# Editing a nanobody against CipC

The nanobody covered a largely helical surface on the CipC protein from Mucorineae. A patch of nonpolar side chains lay at its center, with charged and polar residues around the rim and a short loop to one side. All structures and outcomes described here were predicted by computation, and none was measured in an assay.

Target sequence: MGLFDKFSEQHGEVQNTAHEHKGHLSHELIAGAASFEAIKAYNKHCEENGKPVDHGTAKALLAGFAGMALDKLIETKGLDFIDKQKAKRHAEDEVKQYYEEEH

Starting nanobody: QVQLVESGGGLVQAGGSLRLSCVVSGSDFDSDFVGWYRQAPGKQRELVAAISPDGGTAYVDSVKGRFTISKDNAKKTVYLQMNSLKPEDTADYFCNLVPFADIGSDVWGQGTQVTVSS

The two are predicted to dock like this:
Amino acid sequence: MGLFDKFSEQHGEVQNTAHEHKGHLSHELIAGAASFEAIKAYNKHCEENGKPVDHGTAKALLAGFAGMALDKLIETKGLDFIDKQKAKRHAEDEVKQYYEEEH
Amino acid sequence: QVQLVESGGGLVQAGGSLRLSCVVSGSDFDSDFVGWYRQAPGKQRELVAAISPDGGTAYVDSVKGRFTISKDNAKKTVYLQMNSLKPEDTADYFCNLVPFADIGSDVWGQGTQVTVSS
Repeated sequence: MGLFDKFSEQHGEVQNTAHEHKGHLSHELIAGAASFEAIKAYNKHCEENGKPVDHGTAKALLAGFAGMALDKLIETKGLDFIDKQKAKRHAEDEVKQYYEEEH
Repeated sequence: QVQLVESGGGLVQAGGSLRLSCVVSGSDFDSDFVGWYRQAPGKQRELVAAISPDGGTAYVDSVKGRFTISKDNAKKTVYLQMNSLKPEDTADYFCNLVPFADIGSDVWGQGTQVTVSS
């Protein structure tokens, strides 16, 4: 199973978790859900604006999208209980790993 | 409606400096992702620099060490400080914003021209 498929499953689990059970969501699961959204948004952005030719720049841009996606997920799903710094770092690392595997 | 207005372009000799500004209205700004792009005649638009909501930056290799992106949240303004300018930096420079409210929907400014003479 590829990384994007893993992130897709994690995203589905977060989306399908009932409000009363959200306290059981780990920072890793939430980071994976954010990584799924970040990669989708990054790909759409690149389709409209061109893909960065520099791999270091591309990874930094994708990590920025991961941070934004995580913040949005925390806000929209009411996940203020999680360690935001830890989840954000995890999501950034995961999308960089995804980028390296795709290039 | 989100609007971006660039300024600060002009004609400069090689080795000179310019500071571009992008003023954003109609957005919260603090949580938005902002970048500078450039497009030379007959070429595709390319990313130059980007700044994340948390202040993290990215640069294309050709401008590293010469260009600095920064922002002022109070003024809702993003800057591009361009030092040691080269003729190959000649282009239209565009501000791009990715709004937190809709991460998949970019907003563009009208651009500001930078011309670097030999």

Residues are numbered sequentially along each chain, rather than by an antibody scheme. At the start, the binder's F33 in CDR1, P53 in CDR2, and V98 and I103 in CDR3 together covered the target's L61, G64, F65 and M68. Binder F100 rested against target D71 and K72, while binder Y37, D106 and W108 met the rim around target H45 and N49. Each step edited the running best, beginning with this design.

## Step 1: G104S

With G104S in CDR3, the design ranked far better than the start. Serine kept the backbone hydrogen bond that glycine had made to target K44, and the contact changes lay elsewhere. Binder I103 moved from target F65 and K72 to A41 and A69, binder V98 gained contact with target M68, and binder D106 lost its hydrogen bond to target H45. Serine restricts the backbone more than glycine and may have favored this repacking. The variant became the running best.

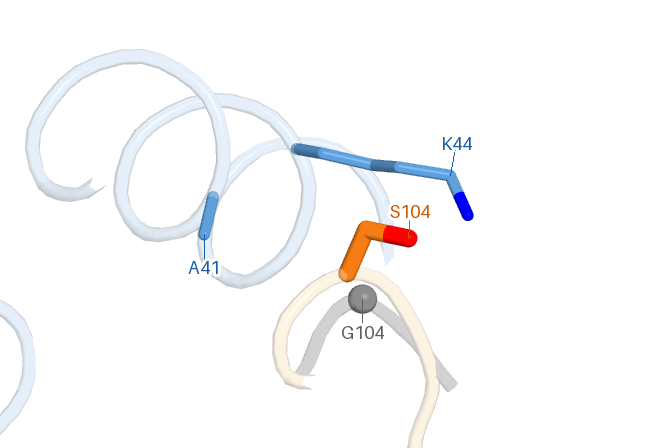
G104S near target A41 and K44, with the old side chain in gray, the new one in orange and target residues in blue. Only one of the repeated predictions is pictured each time, with dashes for its possible hydrogen bonds; the text follows the consensus of the predictions, so the two can differ.

## Step 2: I103L, S104I and D106R

The CDR3 edits I103L, S104I and D106R gave a design expected to be a much weaker binder. L103 still touched target M68 and A69 but exchanged A41 for K72. I104 lost the backbone hydrogen bond to target K44. R106 gave up the bond to target N49, instead bonding to the backbone of A41 and lying against K44 and E48. Bulkier residues may have displaced the loop, though no edit could be blamed individually. None was kept.

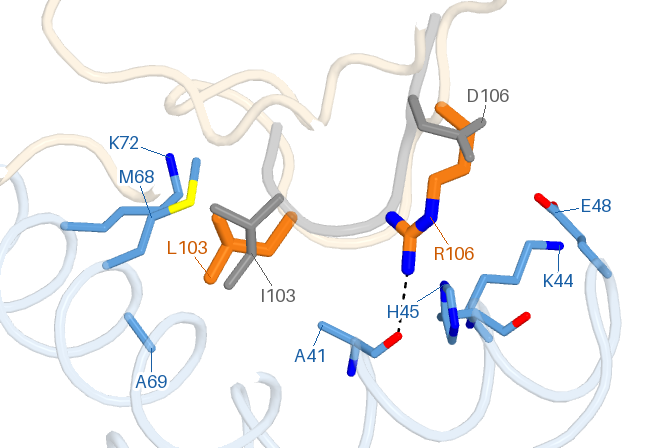
I103L and D106R among target A41, K44, H45, E48, M68, A69 and K72.

## Step 3: P53I, F100I and I103N

Combining P53I in CDR2 with F100I and I103N in CDR3 was far inferior by the score, and no reliable binding pose emerged. Previously, P53 had touched target M68, F100 had covered D71, K72 and E75, and I103 had sat on A41, M68 and A69. Losing an aromatic ring and putting a polar amide on a nonpolar patch were both plausible causes. The running best stood.

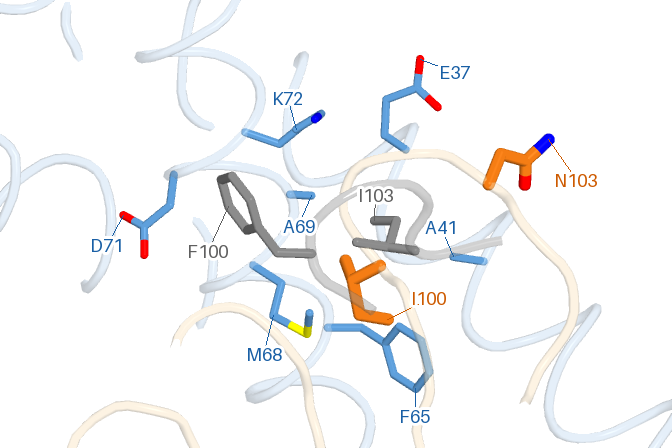
F100I and I103N laid onto the earlier design's pose, near target A41, F65, M68, A69, D71 and K72.

## Step 4: N96F

N96F, at the base of CDR3, left the ranking essentially unchanged. Asparagine had only grazed target H45 and N49, whereas phenylalanine packed against H45. Binder Y37 and D106 also gained contacts with that histidine, and binder A58 with target A60. The site evidently had room for a ring, but the added contact brought no clear advantage, and the edit was dropped.

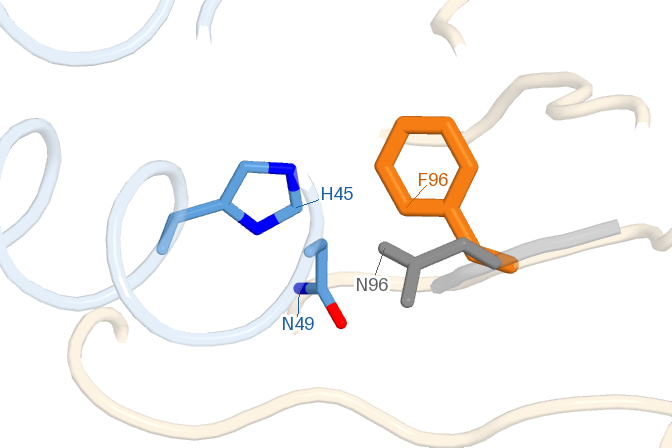
N96F beside target H45 and N49.

## Step 5: F100A and S104D

The design carrying F100A and S104D in CDR3 ranked far worse, and could not be placed on the target with confidence. Alanine lacked the ring that had spanned target D71, K72 and E75. Aspartate brought a negative charge to the position whose backbone had bonded to target K44, one helical turn from the acidic E48. Either edit could have contributed, and both were discarded.

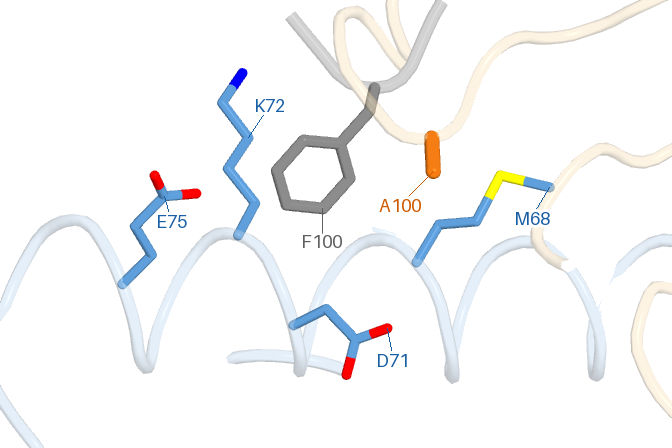
F100A with target M68, D71, K72 and E75.

## Step 6: D54E, A101G and I103E

Much weaker binding was predicted for D54E in CDR2 together with A101G and I103E in CDR3. The model found no convincing pose. Binder D54 and A101 had been only lightly in touch with target K88 and K72, respectively, while I103 had been seated on A41, M68 and A69. The cost of burying a carboxylate there made I103E the likeliest cause, although it was not tested alone. The edits were set aside.

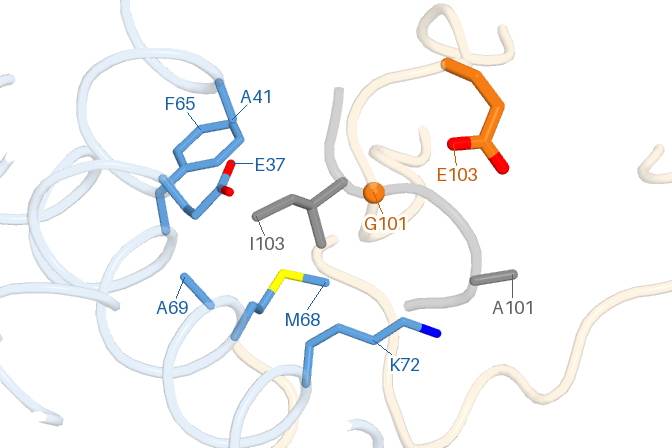
I103E and A101G laid onto the earlier design's pose, near target A41, F65, M68, A69 and K72.

## Step 7: F100E

On its own, F100E made the design far inferior by the score. The CDR3 phenylalanine's packing against target D71, K72 and E75 disappeared, and the glutamate sat close to the like charge of D71. Charged side chains also have nonpolar stems, on which an aromatic ring can lie. This site therefore appeared to prefer a broad ring to an acid, despite the nearby lysine. F100 was retained.

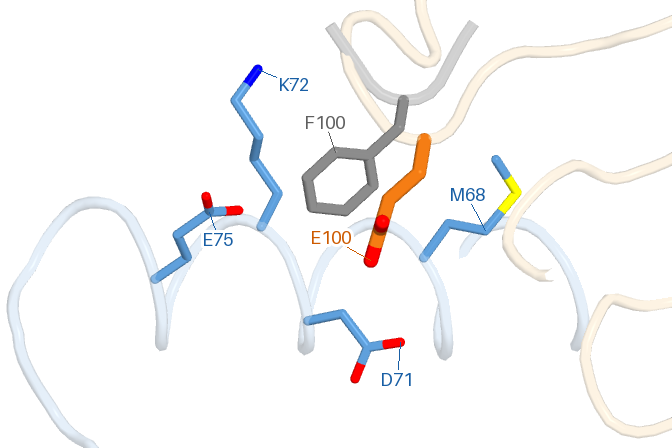
F100E facing target M68, D71, K72 and E75.

## Step 8: F100Y and I103L

Pairing F100Y with I103L in CDR3 produced a much worse ranking. Tyrosine preserved the ring's packing and added hydrogen bonds to target E75 and the backbone of D71 and K72. Leucine kept target M68 and A69 but lost A41. Binder V98 also left target M68, while binder S104 gained packing on K44. These modest shifts did not explain so large a drop, and the pair was not carried forward.

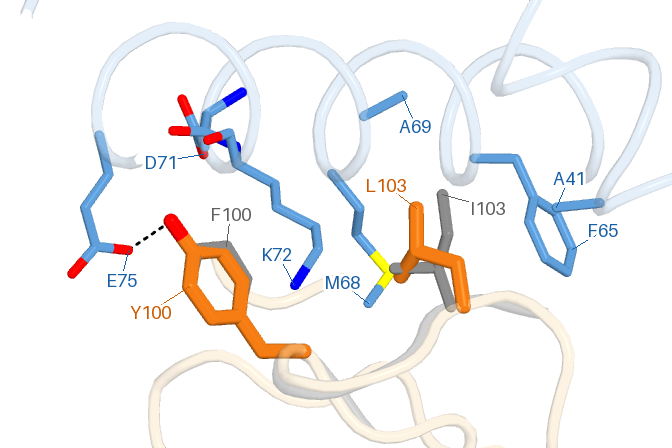
F100Y and I103L against target A41, F65, M68, A69, D71, K72 and E75.

## Step 9: S31K and D106S

S31K in CDR1 and D106S in CDR3 yielded a design expected to be a stronger binder. S31 had scarcely reached target M68, whereas lysine formed a salt bridge with target E75. S106 kept the hydrogen bond to target N49 while removing a negative charge near E48. Binder W108 also gained a hydrogen bond to N49, and binder V60 touched target V53. Both edits plausibly suited the acidic rim, though their contributions could not be separated. Both entered the running best.

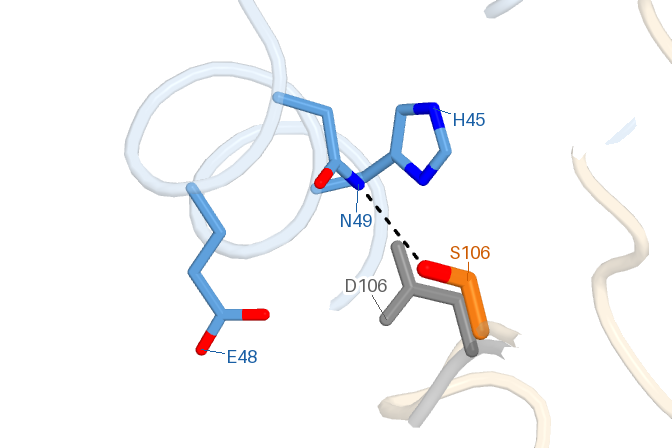
D106S next to target H45, E48 and N49.

## Step 10: V98R and I103R

Introducing V98R and I103R into CDR3 sent the design far down the ranking and left it without a dependable pose. Valine had packed against target F65 and M68, and isoleucine against A41, M68 and A69. Long, charged arginines were probably hard to accommodate on this nonpolar floor. Neither was adopted.

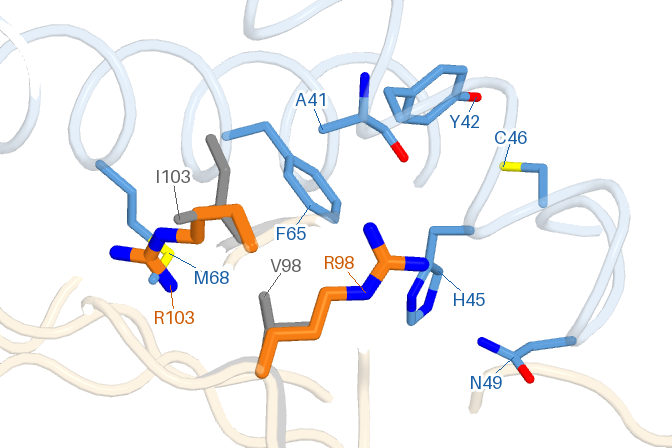
I103R and V98R laid onto the earlier design's pose, near target A41, Y42, H45, F65 and M68.

## Step 11: F33L, I103L and S104G

F33L in CDR1, with I103L and S104G in CDR3, was superior by the score. L33 kept target L61, G64 and M68 but lost F65, and L103 kept M68 and A69 but lost A41. The restored glycine still bonded to target K44 through its backbone. Binder A58 gained contact with target A60, while binder L47, V60 and V98 lost contacts with target T57, V53 and M68, respectively.

The contacts offered no clear reason for the gain. I103L had appeared in steps 2 and 8, and S104G reversed step 1, which suggested that these positions depended on their neighbors. All three edits were carried forward.

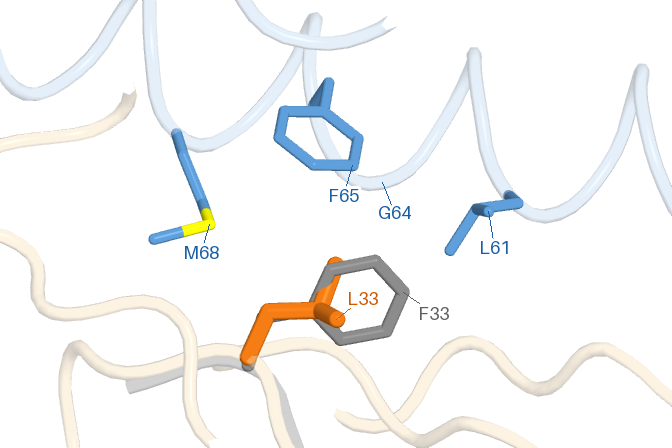
F33L over target L61, G64, F65 and M68.

## Step 12: D32Y and L33K

After D32Y and L33K in CDR1, the design was expected to bind far more weakly, and its pose was unresolved. D32 had only brushed target M68, but L33 had covered L61, G64 and M68. A lysine charge on this nonpolar patch was the more obvious liability, though the bulky tyrosine could also have disturbed the loop. The running best was unchanged.

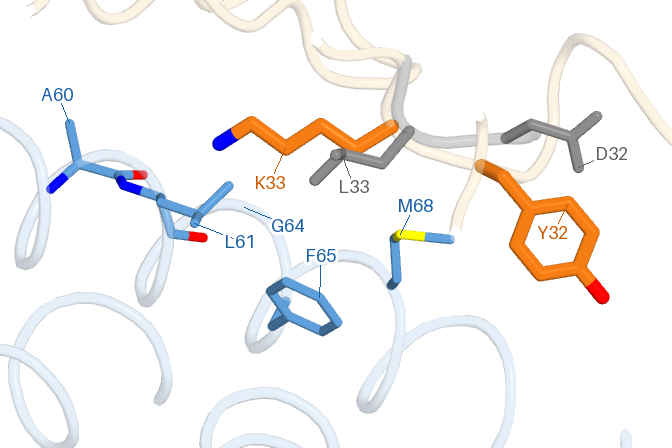
L33K and D32Y laid onto the earlier design's pose, near target A60, L61, G64, F65 and M68.

## Step 13: F100Y and G104T

With F100Y and G104T in CDR3, the design ranked about level with the running best. Tyrosine again preserved the ring's packing and added hydrogen bonds to target E75 and the backbone of D71 and K72. Threonine kept the backbone bond to target K44 and touched A41. In contrast to step 8, tyrosine was tolerated here, but the new bonds may only have repaid the cost of displacing water. Neither edit was kept.

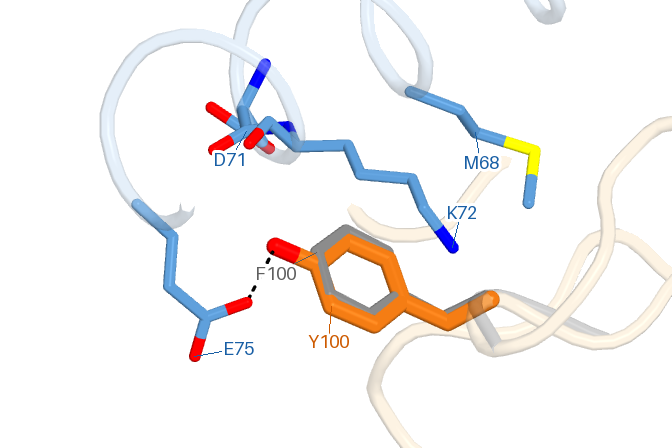
F100Y alongside target M68, D71, K72 and E75.

## Step 14: A101P

A101P in CDR3 was neither superior nor inferior by the score. Alanine's backbone hydrogen bond to target K72 gave way to packing by the proline ring. Binder F100 also lost its backbone bond to K72, while binder L103 gained contact with target A41. The gains and losses apparently balanced, and alanine stayed.

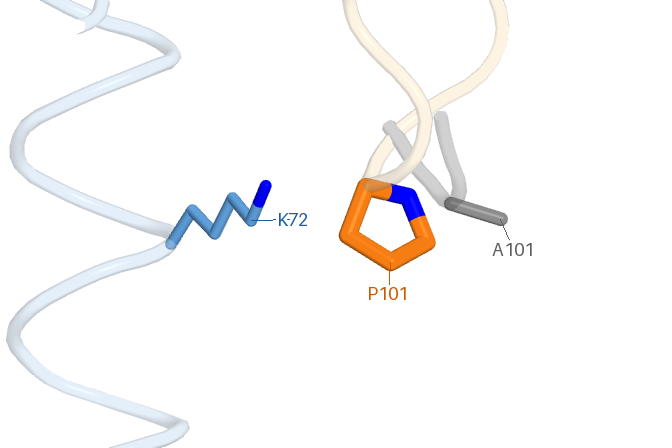
A101P at target K72.

## Step 15: S52A, D54S and L103G

A far worse ranking followed S52A and D54S in CDR2 combined with L103G in CDR3. Position 52 remained at the fringe of target G64. Binder S54 replaced a salt bridge to target K88 with a hydrogen bond, also removing a like charge near E92. G103 lost the packing on target M68 and A69, and neighboring G104 lost its bond to target K44, although binder S106 gained one to H45. Losing the leucine probably loosened CDR3, but the lost salt bridge could also have mattered. The edits were rejected.

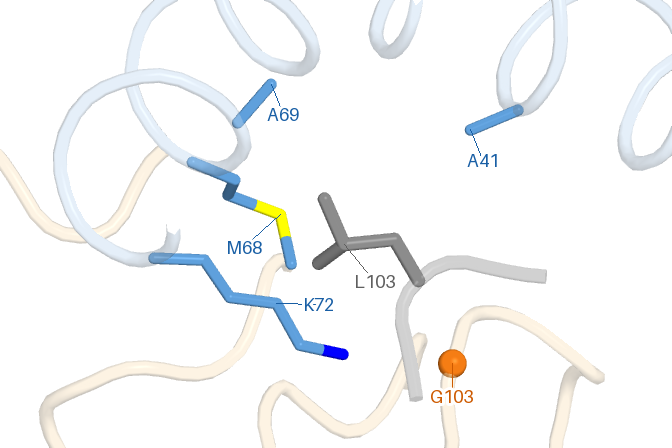
L103G near target A41, M68, A69 and K72.

## Step 16: A50W, A58N and N96Y

A50W and A58N in CDR2, plus N96Y in CDR3, gave a much weaker predicted binder. Where alanine had hardly reached target L61, W50 packed against T57, A60 and L61. Y96 gained packing on target H45, while N58 largely lost it on A60. Binder L33 also lost target L61, and binder Y59 and D61 lost backbone hydrogen bonds to target T57 and D54, respectively. Since a ring at position 96 had been tolerated in step 4, crowding by tryptophan was a reasonable suspect. None was retained.

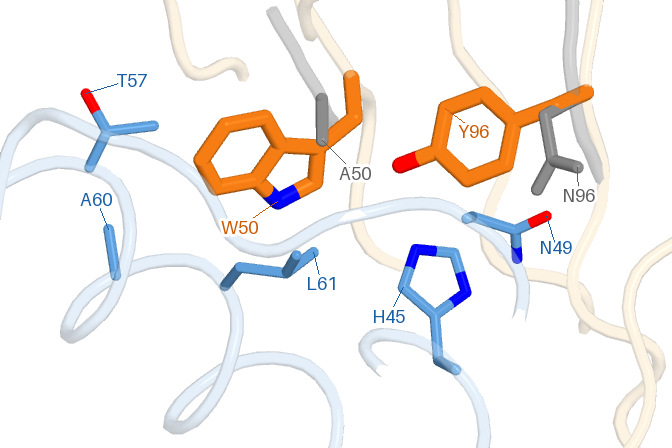
A50W and N96Y with target H45, N49, T57, A60 and L61.

## The final design

The best design overall came from step 11 and differed from the start by S31K, F33L, I103L and D106S. It ranked far better than the start, and its interface was predicted with confidence.

Final nanobody: QVQLVESGGGLVQAGGSLRLSCVVSGSDFDKDLVGWYRQAPGKQRELVAAISPDGGTAYVDSVKGRFTISKDNAKKTVYLQMNSLKPEDTADYFCNLVPFADLGSSVWGQGTQVTVSS

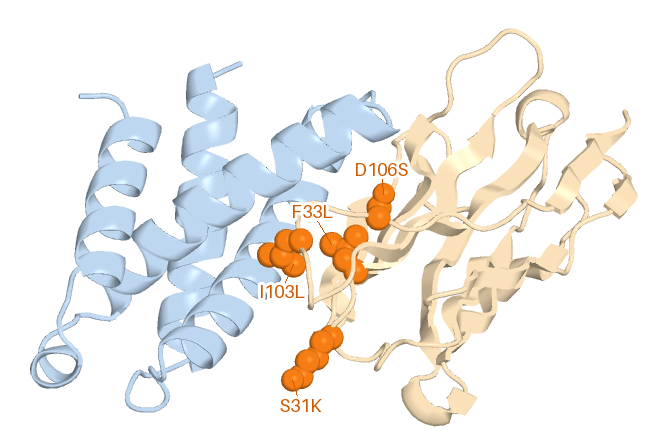
The whole final complex, with the target in pale blue, the binder in pale orange and side chains that differ from the start as orange spheres.

## What the predictions favored on CipC

At the center, the predictions favored nonpolar binder residues: leucine at 33 over target L61, G64 and M68, valine at 98 on F65, and leucine or isoleucine at 103 on M68 and A69. Position 100 suited an aromatic ring across target D71, K72 and E75, most dependably phenylalanine. Position 104 accepted glycine, serine or threonine, depending on context, with its backbone bonded to target K44.

At the rim, the preferred design paired binder K31 with target E75 and binder D54 with target K88, and placed a neutral serine at 106 by target E48 and N49.

The predictions argued against an acid at binder position 100. From combined edits, they also cautioned against charges at 33, 98 or 103, loss of the nonpolar side chain at 103, and a bulky residue at 50. Added contacts alone did not reliably improve predicted binding, and the favored designs kept the nonpolar center covered while matching the charges around it.